# Fitting a nanobody to a TfoX/Sxy family protein

A surface that mixes oily and charged side chains poses a double problem: a binder must cover the nonpolar patches without stranding the charges beside them. The site on this TfoX/Sxy family protein from Paracoccaceae was such a surface, with helical leucines and alanines bordered by arginines, aspartates and a glutamate-rich loop.

Target sequence: MAHDEGVAELLRERLEGERFREQRMFGGLALMVEGHMVAGVLGESALFRPGRDRMEEALALPGVTPMTMGARTMGGFVAASPEALGDDATLDRLLALSLACIRALPPKA

Starting nanobody: EVQLVESGGGVVQPGGSLRLSCVASRITISSRMMAWYRQTPGNQRDWLATITRSGFENYADSVKGRFTVSRDNAKNTVYLQMNSLRPEDTALYYCRDEFRMYWGQGTLVTVSS

Residues are numbered sequentially along each chain, not by an antibody convention. All structures and outcomes here were computed by a model, and none was measured.

Initially, the nanobody's CDR2 lay against the target helix carrying Asp92 and Ala96, while CDR3 reached the target loop around Glu18. Each step altered the incumbent, the best design so far, and its substitutions were carried forward only if they improved the prediction.

## Step 1: T50L

The binder's Thr50, in CDR2, only grazed target Ala96 and Arg103. With leucine there, the model judged the design more likely to bind, and it became the incumbent.

Leu50 rested against target Ala96, probably suiting that nonpolar spot better than a short, polar threonine. Elsewhere, binder Met33 reached target Leu99 and the binder's Ser54 backbone hydrogen-bonded to target Asp92, although binder Arg100 lost a hydrogen bond.

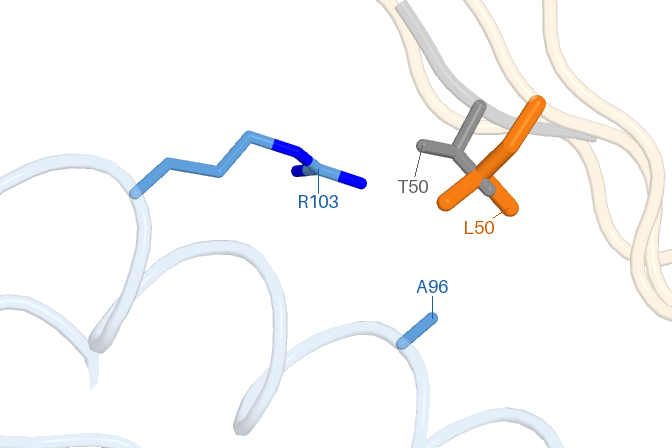
T50L beside target Ala96 and Arg103, with the old side chain gray, the new one orange and target residues blue. Here and below, any dashes link polar atoms that lie close in one sampled model; only those that persist from model to model count as bonds in the text.

## Step 2: T52S

This substitution removed a methyl group from CDR2's Thr52, which leaned on target Asp92. Binding became far less likely, by the model.

No reliable pose emerged. The methyl may have supported the fit in this particular background, but there were no new contacts to inspect.

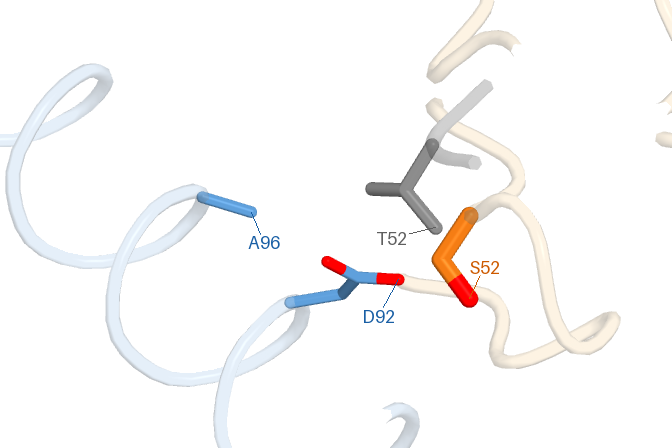
T52S with target Asp92 and Ala96.

## Step 3: E98D

In CDR3, Glu98 formed salt bridges with target Arg19 and Arg103, hydrogen-bonded to Arg19 through its backbone and touched target Leu99. The aspartate variant was predicted to be far less likely to bind.

The model could not place it confidently. Aspartate kept the charge but was one carbon shorter, perhaps too short to serve both arginines in this arrangement.

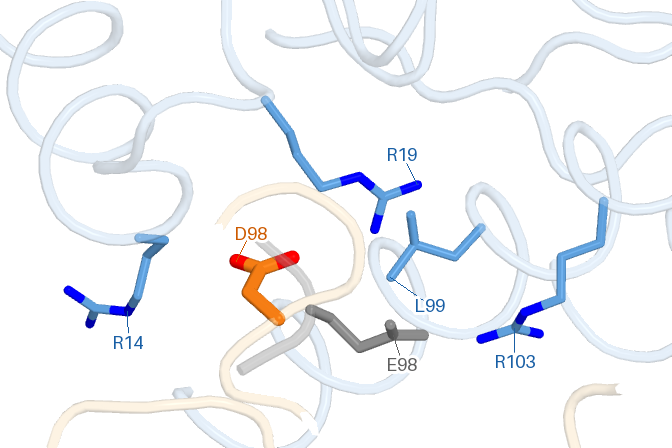
E98D laid onto the incumbent's pose, with target Arg19, Leu99 and Arg103.

## Step 4: R100A

CDR3's Arg100 paired with target Glu16 and Glu18. Cutting it back to alanine left the design far less likely to bind in the model.

The pose became uncertain, plausibly because a methyl group offered the acidic loop neither a positive charge nor side-chain hydrogen bonds.

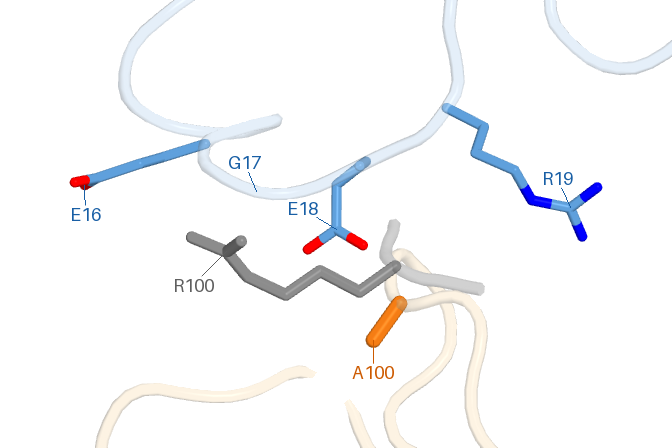
R100A beside the target loop from Glu16 to Arg19.

## Step 5: S54T

Ser54 of CDR2 touched target Asp88 and hydrogen-bonded to target Asp92 through both backbone and side chain. Threonine made predicted binding far less likely.

No dependable pose was found. Since the hydroxyl remained, crowding by the added methyl was a reasonable suspect.

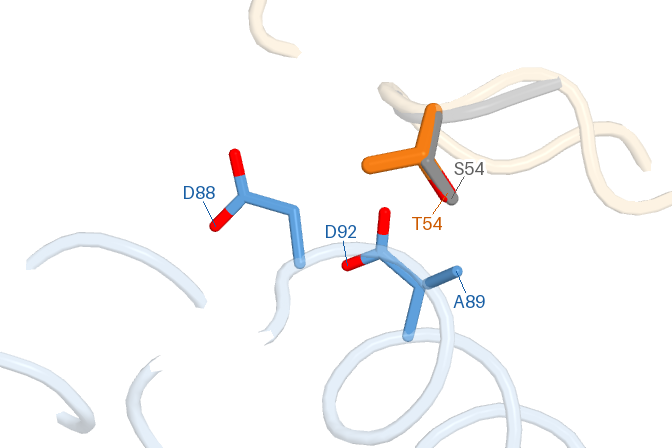
S54T laid onto the incumbent's pose, with target Asp88, Ala89 and Asp92.

## Step 6: R53L

CDR2's Arg53 lay against target Arg14, bringing two positive charges together. The model rated the leucine variant far less likely to bind.

It had no convincing pose. Removing a repulsion was evidently insufficient here, and the contacts did not explain the loss.

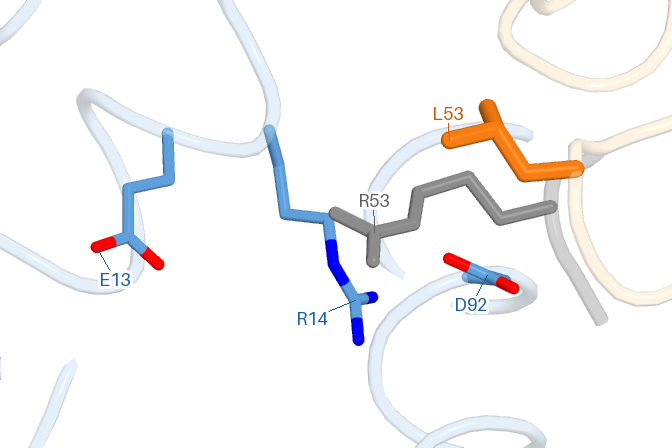
R53L with target Glu13, Arg14 and Asp92.

## Step 7: T52S/N58V/E98D/F99I

Four binder residues changed together. In CDR2, Thr52 touched target Asp92 and Asn58 brushed target Ala100. In CDR3, Glu98 bridged target Arg19 and Arg103, while Phe99 contacted target Leu15, Val33 and Leu99 and paired its backbone with target Glu18 and Arg19. The combination was more likely to bind, by the model, and all four substitutions were kept.

Binder Ser52 now hydrogen-bonded to target Asp92, and binder Val58 nestled against target Arg54, Ala96 and Ala100. Binder Asp98 held target Arg103 but not Arg19. Binder Ile99 retained target Leu15 and Leu99 and the backbone bond to Glu18. Better nonpolar packing may have helped, but no single substitution could be credited. Two had been damaging alone, so their effects apparently depended on their companions.

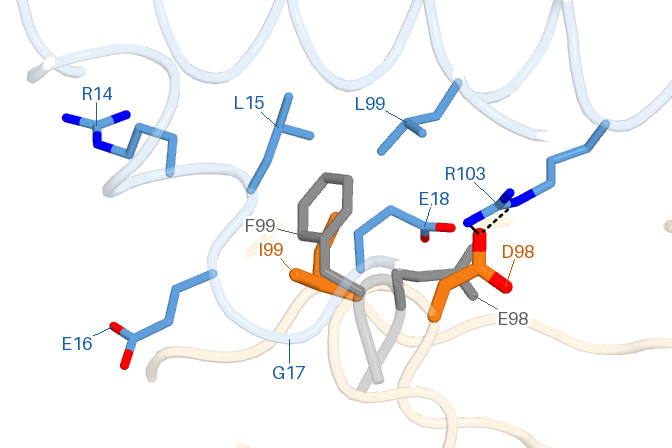
F99I and E98D with target Leu15, Glu18, Leu99 and Arg103.

## Step 8: F56Q

The ring of CDR2's Phe56 lay across target Glu57, Arg93, Ala96 and Leu97. With glutamine, the modelled chance of binding fell sharply.

The model settled on no trustworthy pose. A flexible amide probably could not replace a flat, nonpolar face on this patch.

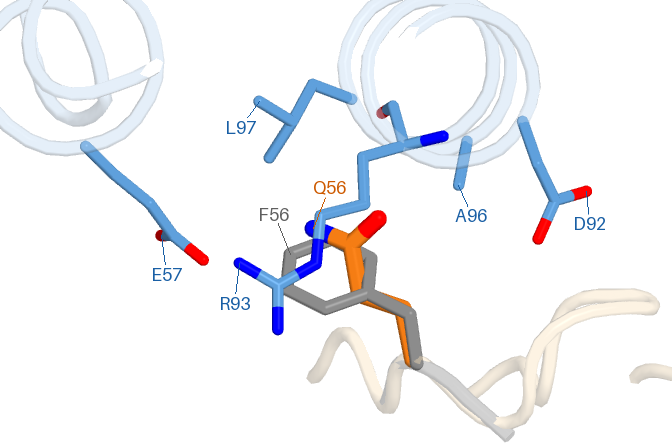
F56Q laid onto the incumbent's pose, with target Glu57, Arg93, Ala96 and Leu97.

## Step 9: S54A

Alanine removed the hydroxyl of binder Ser54, one of that residue's two links to target Asp92. The design was about as likely to bind as before, by the model, so serine stayed.

The backbone hydrogen bond survived, and the binder's framework Gln44 gained contact with target Pro107. Alongside the threonine result, this suggested that small size mattered more than the hydroxyl.

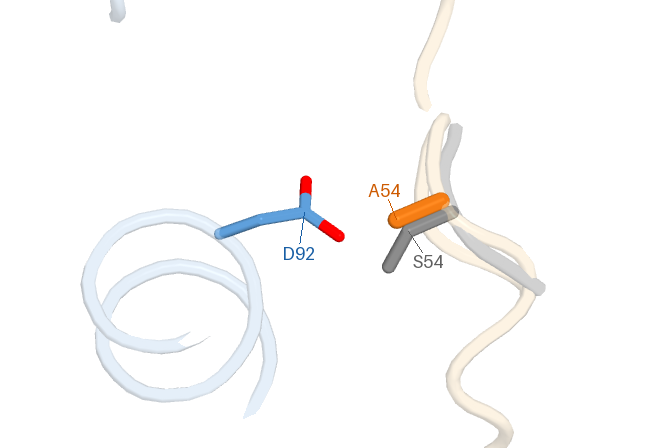
S54A next to target Asp92.

## Step 10: R96N

Arg96 of CDR3 sat close to the like charge of target Arg103. Asparagine left the predicted likelihood of binding essentially unchanged and was not adopted.

Asn96 made no lasting target contact. Binder Arg100 gained a salt bridge to target Glu34 but approached target Arg103. Meanwhile binder Asp98 lost its salt bridge, and binder Ile99 lost target Leu15 and Glu18. Gains and losses may have cancelled.

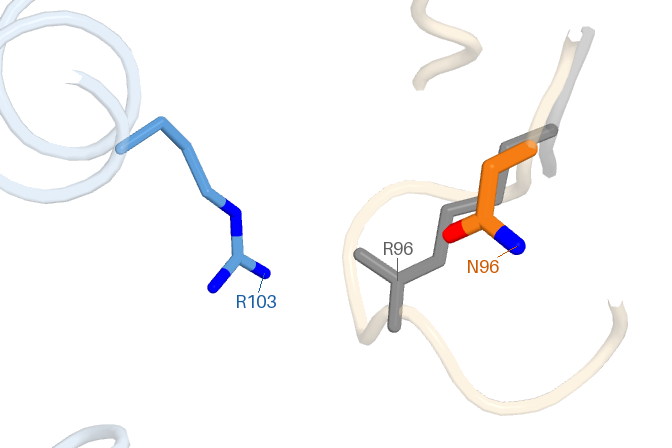
R96N near target Arg103.

## Step 11: F56W

Tryptophan enlarged the ring at binder Phe56, which covered target Glu57, Arg93, Ala96 and Leu97. The model found this design less likely to bind.

Of those partners, Trp56 kept only Arg93, although binder Val58 picked up target Leu97. The larger ring seemed unable to seat itself as phenylalanine had.

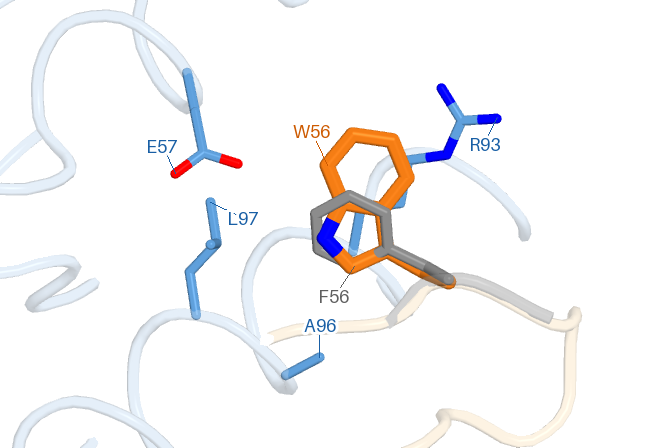
F56W with target Glu57, Arg93, Ala96 and Leu97.

## Step 12: F56R

Here arginine replaced binder Phe56 on the same patch, between target Glu57 and Arg93. Predicted binding was far less likely.

No credible pose resulted. Any attraction to target Glu57 was presumably outweighed by losing the ring and bringing a positive charge near target Arg93.

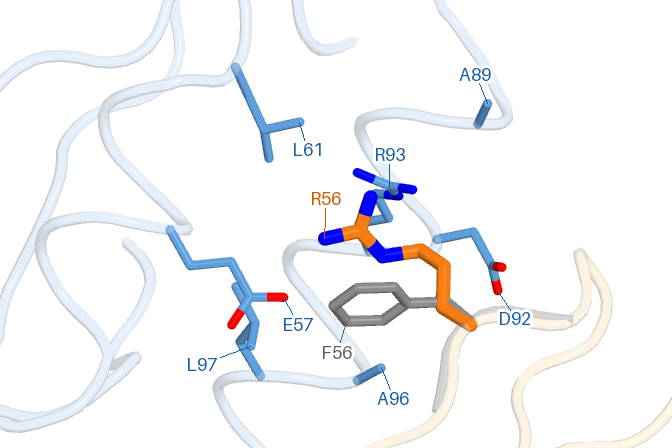
F56R laid onto the incumbent's pose, with target Glu57, Arg93, Ala96 and Leu97.

## Step 13: S52G

Binder Ser52 hydrogen-bonded to target Asp92. Glycine, which has no side chain, made the design less likely to bind in the model.

Gly52 scarcely reached the aspartate, though binder residues 53 and 54 each gained a contact with it. These apparently did not make up for the missing hydroxyl or the added flexibility.

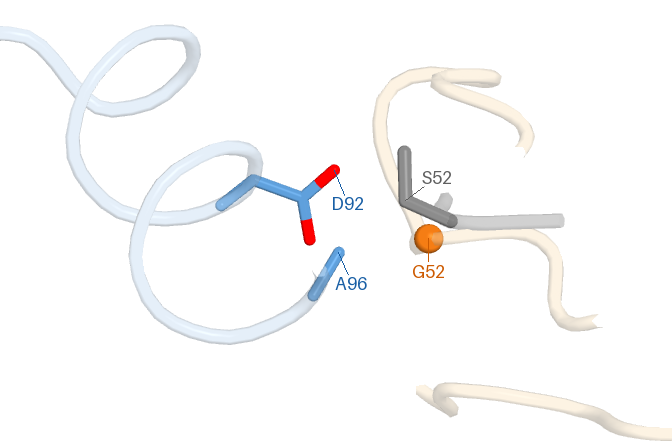
S52G with target Asp92 and Ala96.

## Step 14: R53L

In the current incumbent, binder Arg53 formed a salt bridge with target Asp88 while remaining near target Arg14. This time leucine was more likely to bind, by the model, and it was retained.

Leu53 hydrogen-bonded to target Asp92 through its backbone, and both the salt bridge and the repulsion disappeared. The trade may have paid only once the substitutions of step 7 supported the pose, which would explain the contrast with step 6.

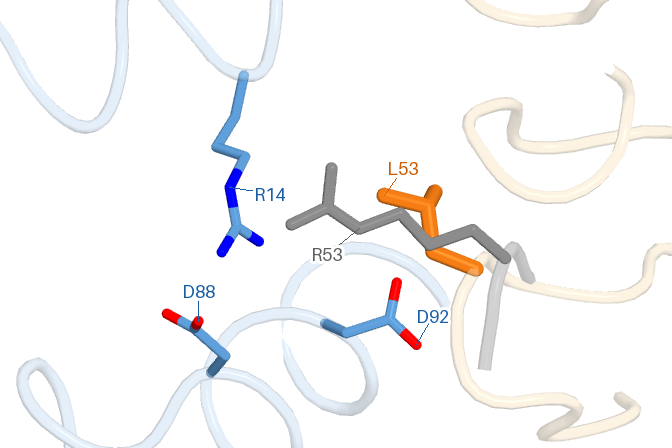
R53L with target Arg14, Asp88 and Asp92.

## Step 15: R96K

Binder Arg96 still faced the positive charge of target Arg103. The model considered the lysine variant more likely to bind, making it the new incumbent.

Lys96 remained near that arginine, and binder Met101 lost contact with target Arg19. The contacts did not explain the gain, and charge relief was an unlikely cause, since neutral asparagine had brought no benefit.

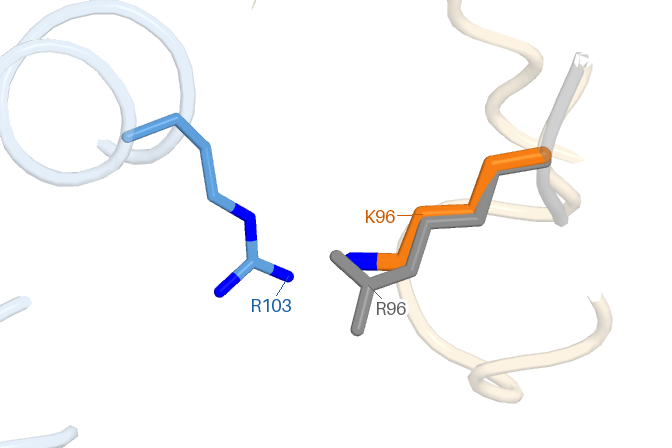
R96K near target Arg103.

## Step 16: I99H

Binder Ile99 lay against target Leu15 and Leu99, its backbone bonded to that of target Glu18. Histidine greatly reduced the modelled likelihood of binding.

His99 touched only target Gly17. Binder Arg100 lost its hydrogen bond to the target's Glu16 backbone and gained a salt bridge with target Glu34. A polar ring probably suited the leucines poorly, letting CDR3 slip.

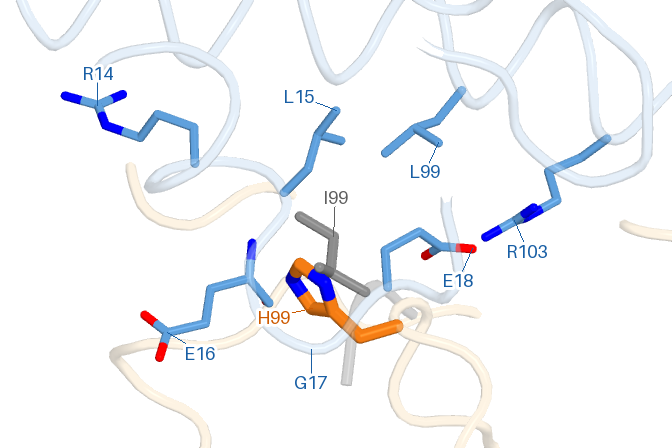
I99H with target Leu15, Gly17, Glu18 and Leu99.

## Step 17: S54R

Arginine replaced binder Ser54, which was doubly hydrogen-bonded to target Asp92. By the model, the variant was far less likely to bind.

Yet the new side chain touched target Asp88, Ala89 and Asp92 and formed a salt bridge with Asp88, while the backbone bond to Asp92 persisted. These contacts did not account for the decline, although a preference for small residues fitted all three substitutions here.

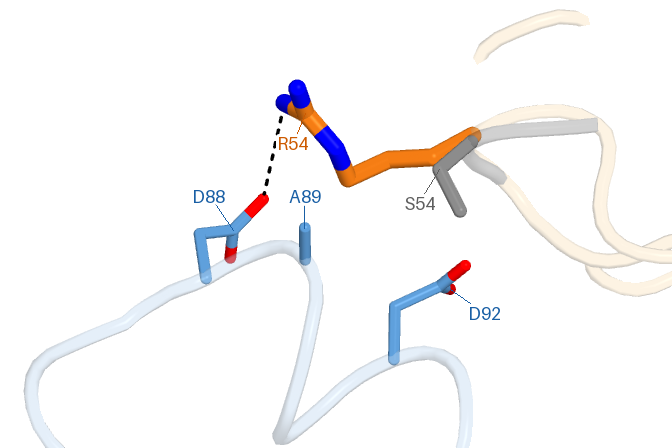
S54R with target Asp88, Ala89 and Asp92.

## Step 18: V58L

Binder Val58 sat among target Arg54, Ala96, Leu97 and Ala100. Leucine, one carbon larger, was judged by the model far less likely to bind.

Leu58 kept the three helical partners but lost target Arg54. That modest change hardly explained so large a drop, but valine's compact shape may have fitted the space better.

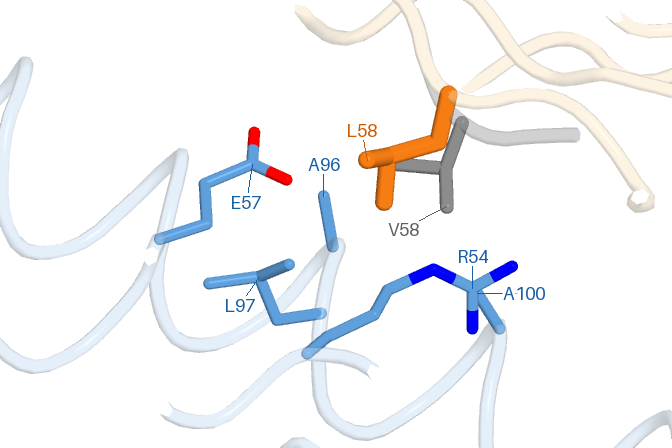
V58L with target Arg54, Ala96, Leu97 and Ala100.

## Step 19: S52Q

Glutamine offered a longer polar side chain in place of binder Ser52, the hydrogen-bond partner of target Asp92. The predicted prospect of binding dropped steeply.

The nanobody adopted a different pose, with Gln52 touching target Leu10, Gly86 and Asp88 and hydrogen-bonding to target Arg14 and the target's Leu85 backbone. Glutamine was probably too long for serine's niche.

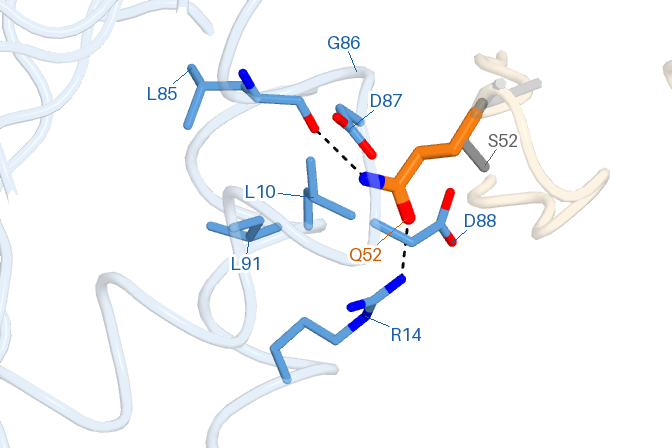
S52Q with the old binder laid onto the new pose, showing target Leu10, Arg14, Leu85, Gly86 and Asp88.

## What the target asked of a binder

The best design, from step 15, carried T50L/T52S/R53L/N58V/R96K/E98D/F99I. The model placed it confidently and rated it far more likely to bind than the starting nanobody.

Final sequence: EVQLVESGGGVVQPGGSLRLSCVASRITISSRMMAWYRQTPGNQRDWLALISLSGFEVYADSVKGRFTVSRDNAKNTVYLQMNSLRPEDTALYYCKDDIRMYWGQGTLVTVSS

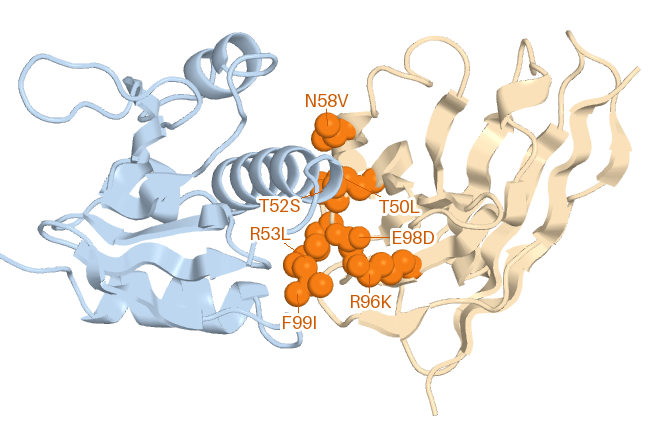
The whole final complex, with the target pale blue, the binder pale orange and side chains that differ from the start as orange spheres.

The predictions favored a closely fitted nonpolar surface over target Ala96, Leu97, Leu99 and Ala100, supplied by binder Met33, Trp47, Leu50, Phe56 and Val58. Target Asp92 was best met by hydrogen bonds from binder positions 52 to 54, with serine at 52, leucine at 53 and serine or alanine at 54. In CDR3, the preferred arrangement had an acid at 98 for target Arg103, a hydrophobic residue at 99 for target Leu15 and Leu99, and arginine at 100 for the acidic loop. Lysine was preferred at binder position 96, for unclear reasons.

The predictions disfavored glycine or a long side chain at binder position 52, extra bulk at 54, 56 or 58, polar replacements at 56 or 99, and alanine at 100. The preferences at 52, 53 and 98 held only in the company of other substitutions, so they could not be assumed to transfer singly.